The site on the addiction module toxin RelE from Lactobacillus asks a binder to handle oily and polar chemistry side by side. It is largely helical, with leucines, a methionine and aromatic rings lying among lysines, amides and a glutamate. An antibody Fv has to cover nonpolar surface here without stranding the charged and hydrogen-bonding groups next to it. All structures and binding effects below are predictions from modelled interfaces, and none is measured.

Target sequence: MCKKKLKFEMYERLNGHNEFYEYLNSLTVKEQAKLLSLIKQVELNGISVAVQQHWIGVIDSDIFKLRARFSNKRMRGLYFHVDDGKYVITHGFSKTTKKMPLRENKHAHDIRNEYYERKNYE

Starting Fv: VH: EVQLVESGGDLVKPGGSLKLSCAASGFTNYFPASSWVRQTPDKRLEWVATIHHNGDETYYPDSVKGRFTISRDNAKNTLYLQMSSLKSEDSAMYYCAREGFEILDTFQYWGQGTLVTVSA VL: DIVMTQSPSSLTVTAGEKVTMSCTSSQSLYDSDFNAIYLTWYQQKPGQPPKVLIYWATNRESGVPDRFTGSGSGTDFTLTISSVQAEDLAVYYCQNYKDNTYTFGGGTKLELK

Predicted complex (target, then binder):
Amino acid sequence: MCKKKLKFEMYERLNGHNEFYEYLNSLTVKEQAKLLSLIKQVELNGISVAVQQHWIGVIDSDIFKLRARFSNKRMRGLYFHVDDGKYVITHGFSKTTKKMPLRENKHAHDIRNEYYERKNYE
Amino acid sequence: EVQLVESGGDLVKPGGSLKLSCAASGFTNYFPASSWVRQTPDKRLEWVATIHHNGDETYYPDSVKGRFTISRDNAKNTLYLQMSSLKSEDSAMYYCAREGFEILDTFQYWGQGTLVTVSA
Amino acid sequence: DIVMTQSPSSLTVTAGEKVTMSCTSSQSLYDSDFNAIYLTWYQQKPGQPPKVLIYWATNRESGVPDRFTGSGSGTDFTLTISSVQAEDLAVYYCQNYKDNTYTFGGGTKLELK
Repeated sequence: MCKKKLKFEMYERLNGHNEFYEYLNSLTVKEQAKLLSLIKQVELNGISVAVQQHWIGVIDSDIFKLRARFSNKRMRGLYFHVDDGKYVITHGFSKTTKKMPLRENKHAHDIRNEYYERKNYE
Repeated sequence: EVQLVESGGDLVKPGGSLKLSCAASGFTNYFPASSWVRQTPDKRLEWVATIHHNGDETYYPDSVKGRFTISRDNAKNTLYLQMSSLKSEDSAMYYCAREGFEILDTFQYWGQGTLVTVSA
Repeated sequence: DIVMTQSPSSLTVTAGEKVTMSCTSSQSLYDSDFNAIYLTWYQQKPGQPPKVLIYWATNRESGVPDRFTGSGSGTDFTLTISSVQAEDLAVYYCQNYKDNTYTFGGGTKLELK
């Protein structure tokens, strides 16, 4: 059992938008609560349990997904790993088909690139 | 840091009306639900109203439903509680409270409160 | 509506003693859809608003000392302070959440000799 606490942060774009917050605000109260509770469960239980429970999944070598469902709403948050225990959520969306939208994966990479470009000025 | 500052508490007669305000600052988590919780003179805590950011859904206990209305002004980052048909049992310290970002069942942030007294 | 019963209503103890207080819910607070137990413990020091100590029955909020432990599941919950300090003088409340409503227990007042 990993004793180091995991922490998800939500990325704020250079244009001031927090896209994950905007996605959350588009959901019903119960849908929002389900996705946020899932994030907290991942933080409390760690990656190994989260994989076993199918709360998270792999998109590619750099981008991963949070997977929550409430009723018919299949919710996703894409994220990347920064440091030991630290993760950054790029944005959220609702999945309408079985296939992962290529647009969302590209968008997550664009945000990750922006994140590291900003970090270089520190 | 989040700071919540209530105002508008006053002495009112039974049957009267009063509007409370709560100014919020330091808002990195602007989407969560906002609530009013009151503490009566016997130190009991009672939840009074919640407004959720998404769709502005509102919830109240039966004790105040139909008499109290929670609302907010996002441009001013201000939460309101409109109280009408006030009763002596509504006398309390009224706290503005917000839920935590990932824990929507818990009041993580509280103001210092504003006092409402309903007396003949 | 859920009834929350806290006991005892007050405790008087000496610093360094172990303190246990309980909170009982008329209905289970476990939500299988969210895998969460909607039970929160608050501490309210004189002249201050309440402050979260424990969320989801057992999880210590950031900055809360290790001497505070929450336990229980279902309907019966316990807050334990392993070695009471002078700064722990407060009233402790439990609070539930169910179906978009919140209910507080009546509180347990902790006094030090």

Numbering runs sequentially along each chain. Antibody residues are labelled heavy or light, and all others belong to the target. At the start, heavy CDR-H3 lies across M10, Y21, L24, L36 and K40, CDR-H2 meets N25 and V29, and the light chain covers the stretch from A33 to L44. Each variant is made from the best design so far, the baseline, and compared with it.

Engineered into the starting design, heavy N54->V + light Y55->D is predicted to loosen binding greatly. Heavy N54, in CDR-H2, rests against N25 and V29 and hydrogen-bonds to the L27 backbone, while light Y55, a framework residue, lies against K40. Valine has no side-chain group for that bond, and aspartate offers the lysine a charge but no ring. The variant cannot be placed reliably on the target, so these remain possible explanations, and the baseline stays.

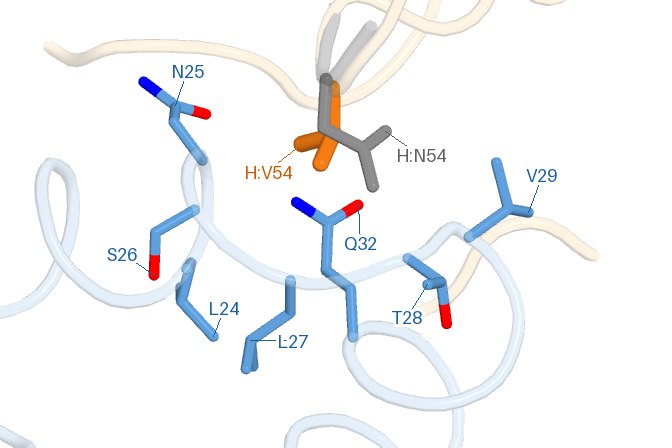
Heavy N54->V laid onto the earlier pose near target N25, L27 and V29, with the old side chain gray, the new one orange and target residues blue. Throughout, dashed lines are the polar contacts of just the one model drawn; the description keeps to bonds found in a majority of the models.

For heavy H53->N + heavy E102->Y, predicted affinity improves over the baseline. Heavy E102, in CDR-H3, forms a salt bridge with K40 but sits close to the like charge of E43. Tyrosine gives up both and settles against M10, L36, I39 and K40, although heavy L104 loses its contact with L36. In CDR-H2, heavy N53 only grazes N25, where histidine made a hydrogen bond. Better nonpolar coverage and less repulsion plausibly explain the gain, though the substitutions are not tested apart. Both are carried forward.

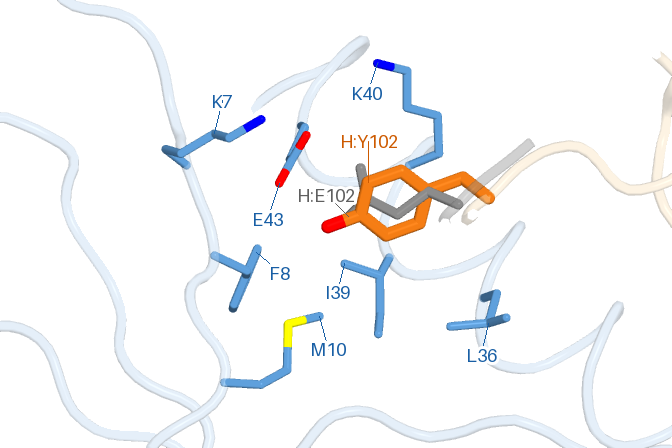
Heavy E102->Y among target M10, L36, I39, K40 and E43.

Evaluated next, heavy Y30->F + heavy F101->P + heavy Y102->F + light N100->D hurts predicted binding. In CDR-H1, heavy F30 stays on Y21 and L24 and reaches L36, but lacks the tyrosine's hydrogen bonds to N25 and Q32. Heavy P101 only brushes L36, where phenylalanine covered M10, Y21 and L36. Heavy F102 keeps the tyrosine's neighbours, and light D100, in CDR-L3, gains a salt bridge to K30. The losses at heavy 30 and 101 seem to outweigh that gain, and nothing is kept.

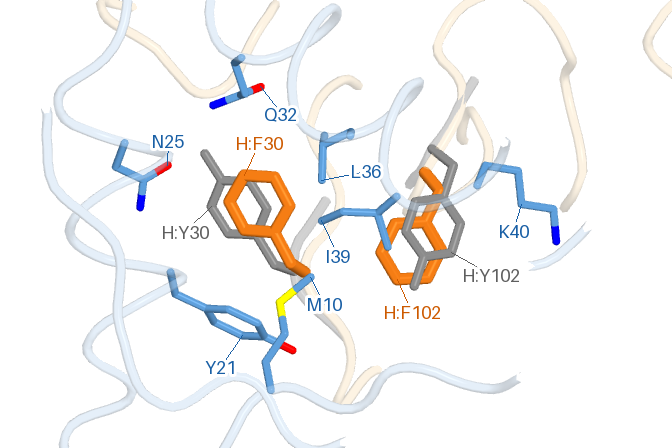
Heavy Y102->F and heavy Y30->F with target M10, Y21, N25, Q32, L36, I39 and K40.

In a word, the prediction for heavy T28->I + light N59->R is worse. Heavy T28 in CDR-H1 grazes Y21, whereas isoleucine finds no lasting partner. In CDR-L2, light R59 turns a faint contact with L44 into a firmer one and hydrogen-bonds to N45, but light W56 loses S37. These changes at the edges do not clearly explain the decline. The baseline is unchanged.

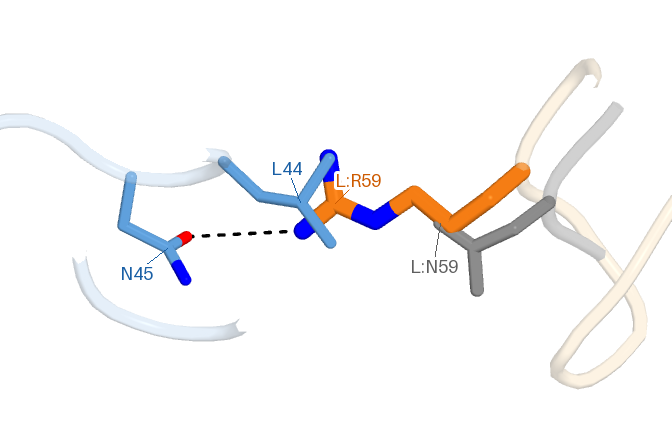
Light N59->R beside target L44 and N45.

Introduced alone, heavy P32->Y is predicted to weaken binding. Both residues meet Q32 from CDR-H1, so the larger ring finds no new partner. Instead, heavy Y30 shifts toward M10, E12 and N18, giving up L24 and its hydrogen bond to Q32, and heavy F101 loses L36. Proline probably helps hold the loop in a shape that seats these neighbours, and it stays.

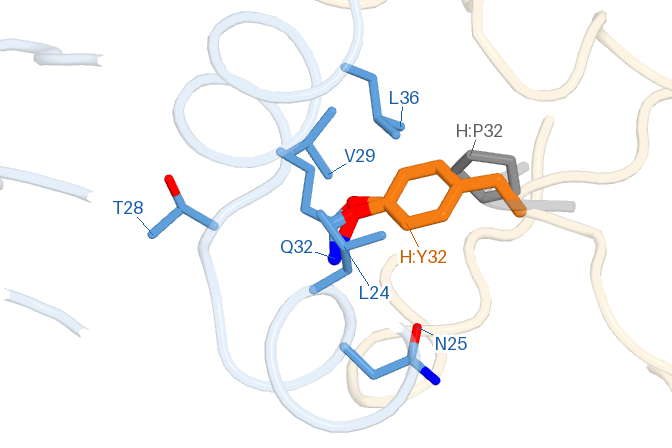
Heavy P32->Y near target L24, N25, V29, Q32 and L36.

With heavy Y30->L + heavy F101->V + heavy Y102->I + light Y55->F, predicted affinity falls far below the baseline. Heavy L30 reaches M10 and Y21 but makes no hydrogen bonds to N25 or Q32. Heavy V101 hardly reaches M10 and L36, and heavy I102 keeps L36 and K40 while losing M10 and I39. Light F55 keeps K40 and adds L44. The aliphatic replacements are hydrophobic but apparently too small to cover what the rings did. The set is dropped.

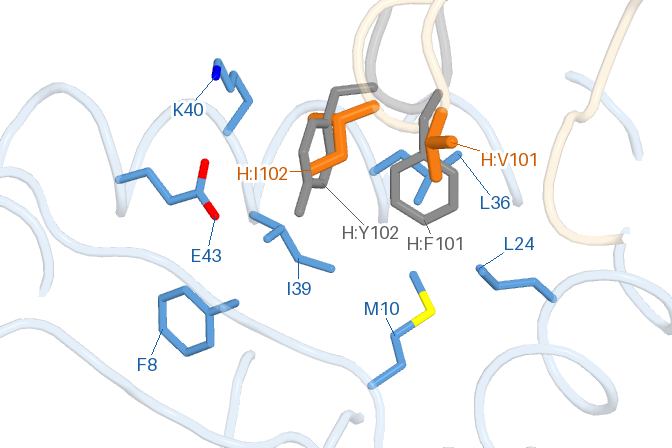
Heavy Y102->I and heavy F101->V facing target M10, L24, L36, I39 and K40.

Evaluated by itself, heavy L104->Q helps predicted binding. This CDR-H3 position lies against A33 before and after, so the contacts do not explain the gain. One possibility is that a flexible amide tolerates a partly exposed spot better than leucine, which no longer reaches L36 in this baseline. Heavy Q104 is carried forward.

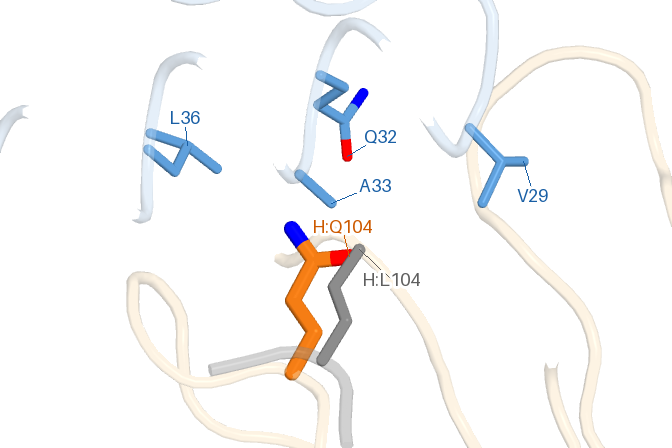
Heavy L104->Q near target V29, Q32, A33 and L36.

Summed up in a word, light K98->H is predicted to be neutral. Neither side chain makes lasting contact with the target from this CDR-L3 position, which fits the lack of a clear effect. The baseline keeps lysine.

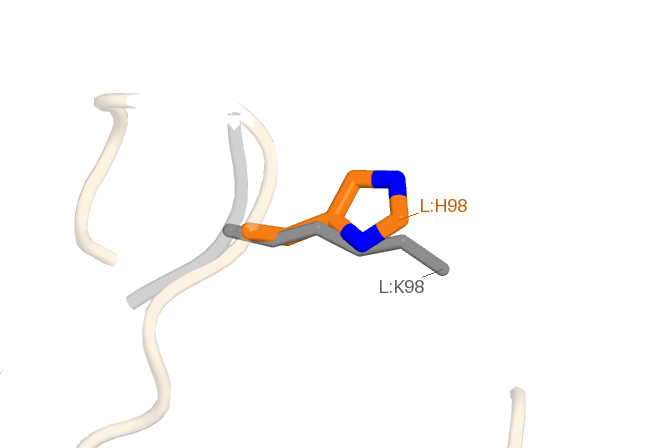
Light K98->H, with no target residue close enough to be drawn.

Built into the baseline, heavy Y30->R + light Y55->K is expected to loosen binding sharply. Heavy Y30 lies against Y21, L24, N25 and Q32 and hydrogen-bonds to Q32, and light Y55 rests on K40. Both rings give way to flexible cations, and the new lysine could repel K40. No dependable pose emerges to check that reasoning, and both tyrosines stay.

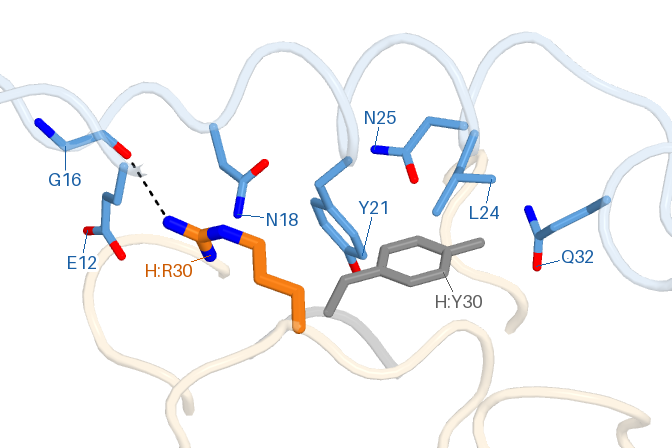
Heavy Y30->R near target Y21, L24, N25 and Q32.

For heavy F101->I, predicted affinity is diminished. Phenylalanine spans M10, Y21, L24 and L36, whereas isoleucine only skims M10 and L36, and heavy Y30 also loses its packing against Q32. This single substitution suggests that hydrophobicity alone is not enough here and that the patch needs the reach of a broad ring. Phenylalanine remains.

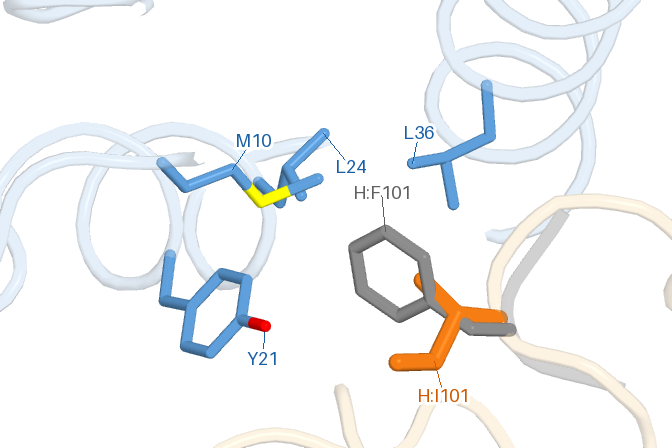
Heavy F101->I facing target M10, Y21, L24 and L36.

On evaluation, heavy N29->Y + heavy Y102->N badly hurts predicted binding. In CDR-H1, heavy N29 lies against Y21, while its replacement merely brushes K7. Heavy Y102 in this baseline also hydrogen-bonds to the F8 backbone, and asparagine loses that bond along with M10 and I39, keeping L36 and K40. Heavy P32 picks up L36, but heavy F101 comes away from Y21 and L24. The damage thus appears to spread across the nonpolar patch, and neither substitution is kept.

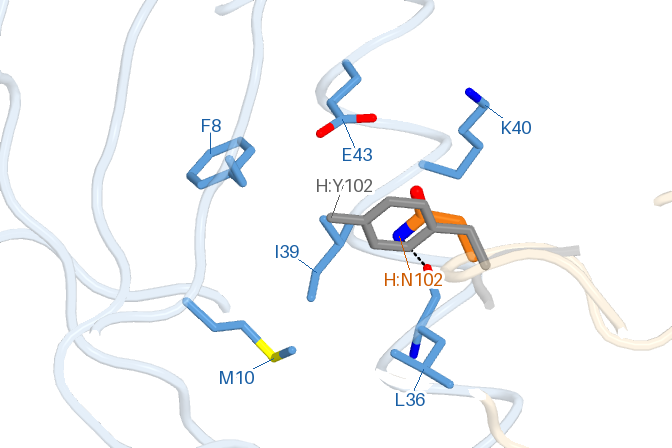
Heavy Y102->N near target F8, M10, L36, I39 and K40.

The short verdict on heavy Y102->K + light N100->Q is much worse predicted binding. Lysine would put a positive charge where the ring meets M10, L36, I39 and K40. Light N100 only grazes V29 and has little contact to lose, which makes the lysine the likelier cause. The model yields no trustworthy pose to confirm this, and the baseline stands.

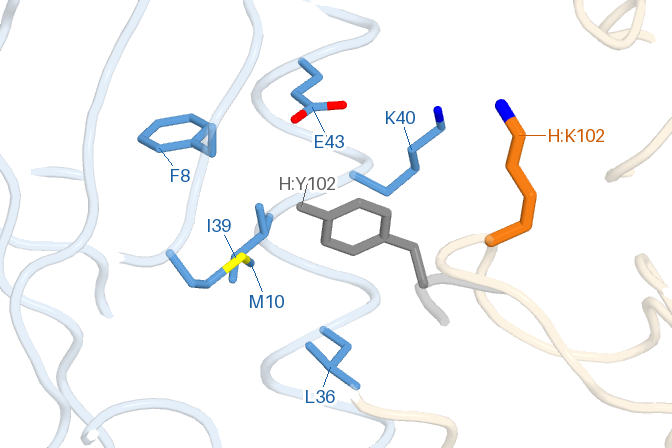
Heavy Y102->K laid onto the earlier pose near target M10, L36, I39, K40 and E43.

Placed in the baseline, heavy H52->D + light Y55->V is predicted to weaken binding severely. Heavy H52, in CDR-H2, rests on V29, an unpromising partner for a carboxylate. Valine at light 55 is probably too short to replace the ring against K40. The variant's position on the target is uncertain, so the blame cannot be divided, and both substitutions are discarded.

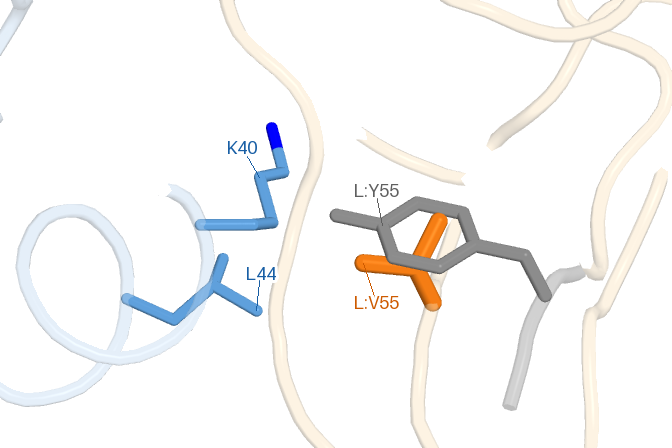
Light Y55->V near target K40 and L44.

With heavy H52->S + heavy Q104->F, modelled affinity drops below the baseline. Serine scarcely reaches V29, and nearby heavy N54 loses its hydrogen bond to the L27 backbone. Heavy F104 still meets only A33, and light D33 loses F70. New contacts from heavy T28 to Y21 and heavy N53 to Q32 apparently fail to compensate. The baseline is retained.

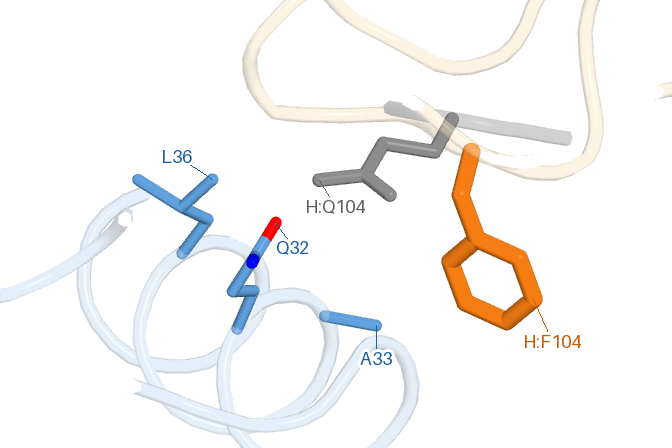
Heavy Q104->F beside target Q32, A33 and L36.

Assessed together, heavy F31->I + heavy A33->L + heavy G100->H + light N100->D helps predicted binding. In CDR-H1, heavy L33 reaches V29, which alanine did not, and light D100 trades a faint touch on V29 for a salt bridge with K30. Heavy 31 and heavy 100, the latter in CDR-H3, have no lasting target contact before or after. Heavy E57 also gains V29, and heavy N54 moves its hydrogen bond from the L27 backbone to that of N25, while heavy Y30 loses packing on Q32 and light D33 loses F70.

Fuller enclosure of V29 and the charge pair are plausible reasons for the gain, but neither is isolated, and the same salt bridge appeared in an earlier variant that fared worse. All four substitutions are carried forward.

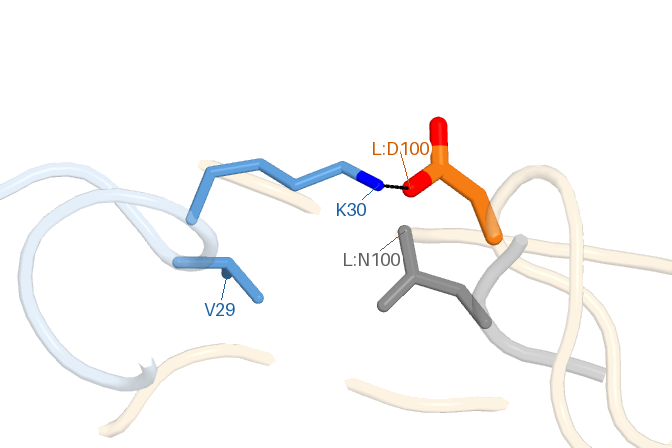
Light N100->D beside target V29 and K30.

The one-word prediction for light Y30->F + light Y38->D is worse. Neither CDR-L1 position holds a steady contact with the target in either design, so the interface offers no direct explanation. The tyrosines may support the loop or its fit against the heavy chain, and both stay.

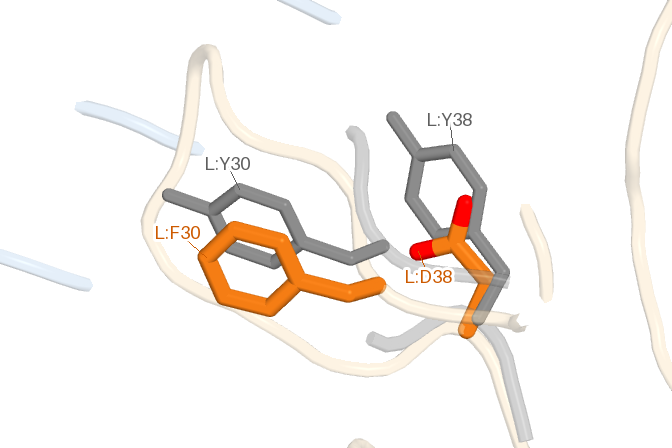
Light Y30->F and light Y38->D, with no target residue close enough to be drawn.

Engineered into the baseline, heavy H52->Q + heavy N53->Q + heavy Y102->K + heavy Q104->W is predicted to loosen binding greatly. Heavy H52 now touches N25, T28 and V29 and hydrogen-bonds to the L27 backbone, but glutamine keeps only V29. Heavy Q53 loses the asparagine's hydrogen bond to N25. Heavy K102 forms a salt bridge with E43 while abandoning M10 and L36, and heavy W104 gains nothing beyond A33. Heavy N54 also loses its bond to the N25 backbone, and heavy F101 loses L24. The charge pair seems a poor return for these losses, and the variant is set aside.

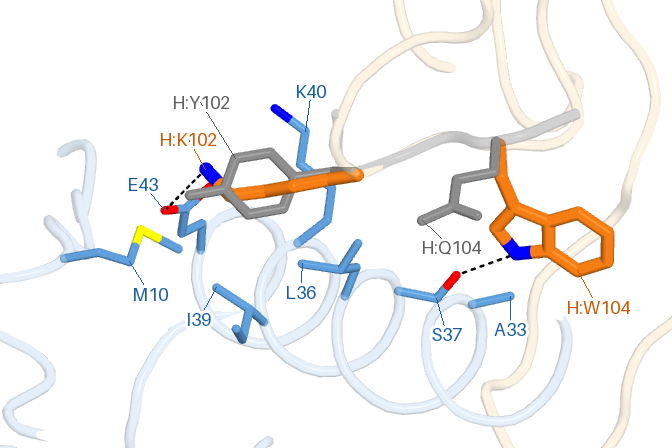
Heavy Y102->K and heavy Q104->W with target M10, A33, L36, I39, K40 and E43.

The best design overall therefore carries heavy F31->I + heavy A33->L + heavy H53->N + heavy G100->H + heavy E102->Y + heavy L104->Q + light N100->D. Its predicted binding is far better than that of the starting Fv, and its interface is modelled with confidence.

Final Fv: VH: EVQLVESGGDLVKPGGSLKLSCAASGFTNYIPLSSWVRQTPDKRLEWVATIHNNGDETYYPDSVKGRFTISRDNAKNTLYLQMSSLKSEDSAMYYCAREHFYIQDTFQYWGQGTLVTVSA VL: DIVMTQSPSSLTVTAGEKVTMSCTSSQSLYDSDFNAIYLTWYQQKPGQPPKVLIYWATNRESGVPDRFTGSGSGTDFTLTISSVQAEDLAVYYCQNYKDDTYTFGGGTKLELK

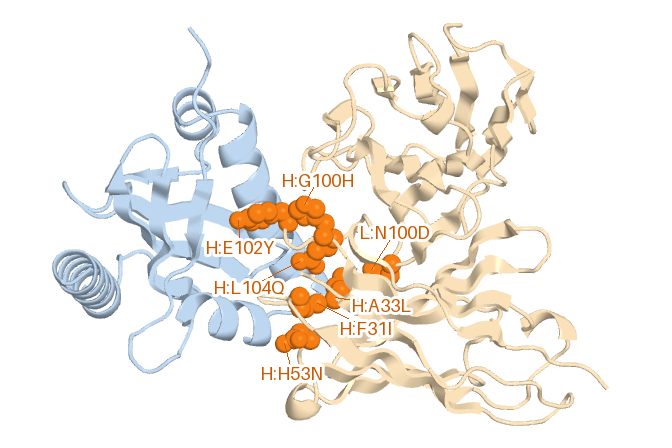
The whole final complex, with the target pale blue, the binder pale orange and side chains that differ from the start as orange spheres.

The predictions favor a pair of aromatic rings on the target's nonpolar patch: heavy F101 over M10, Y21, L24 and L36, and heavy Y102 over M10, L36, I39 and K40. Beside them, heavy Y30 combines a ring against Y21 and L24 with hydrogen bonds to N25 and Q32, and heavy P32 appears to keep it in place. At heavy 104, facing A33, glutamine is preferred to leucine.

Around V29, the favored design uses heavy L33 and heavy H52 for close contact, heavy N53 and heavy N54 for hydrogen bonds to N25, and acidic light D100 for K30. Light F34 and light W56 supply further aromatic cover along the helix. Light Y55 on K40 is prudent to keep, although it is only ever replaced alongside other residues.

The predictions argue against smaller or charged replacements for the central rings, even when a salt bridge is on offer, and give no support to extra bulk at heavy 32 or heavy 104. They also advise against treating a residue as free to change merely because it does not touch the target.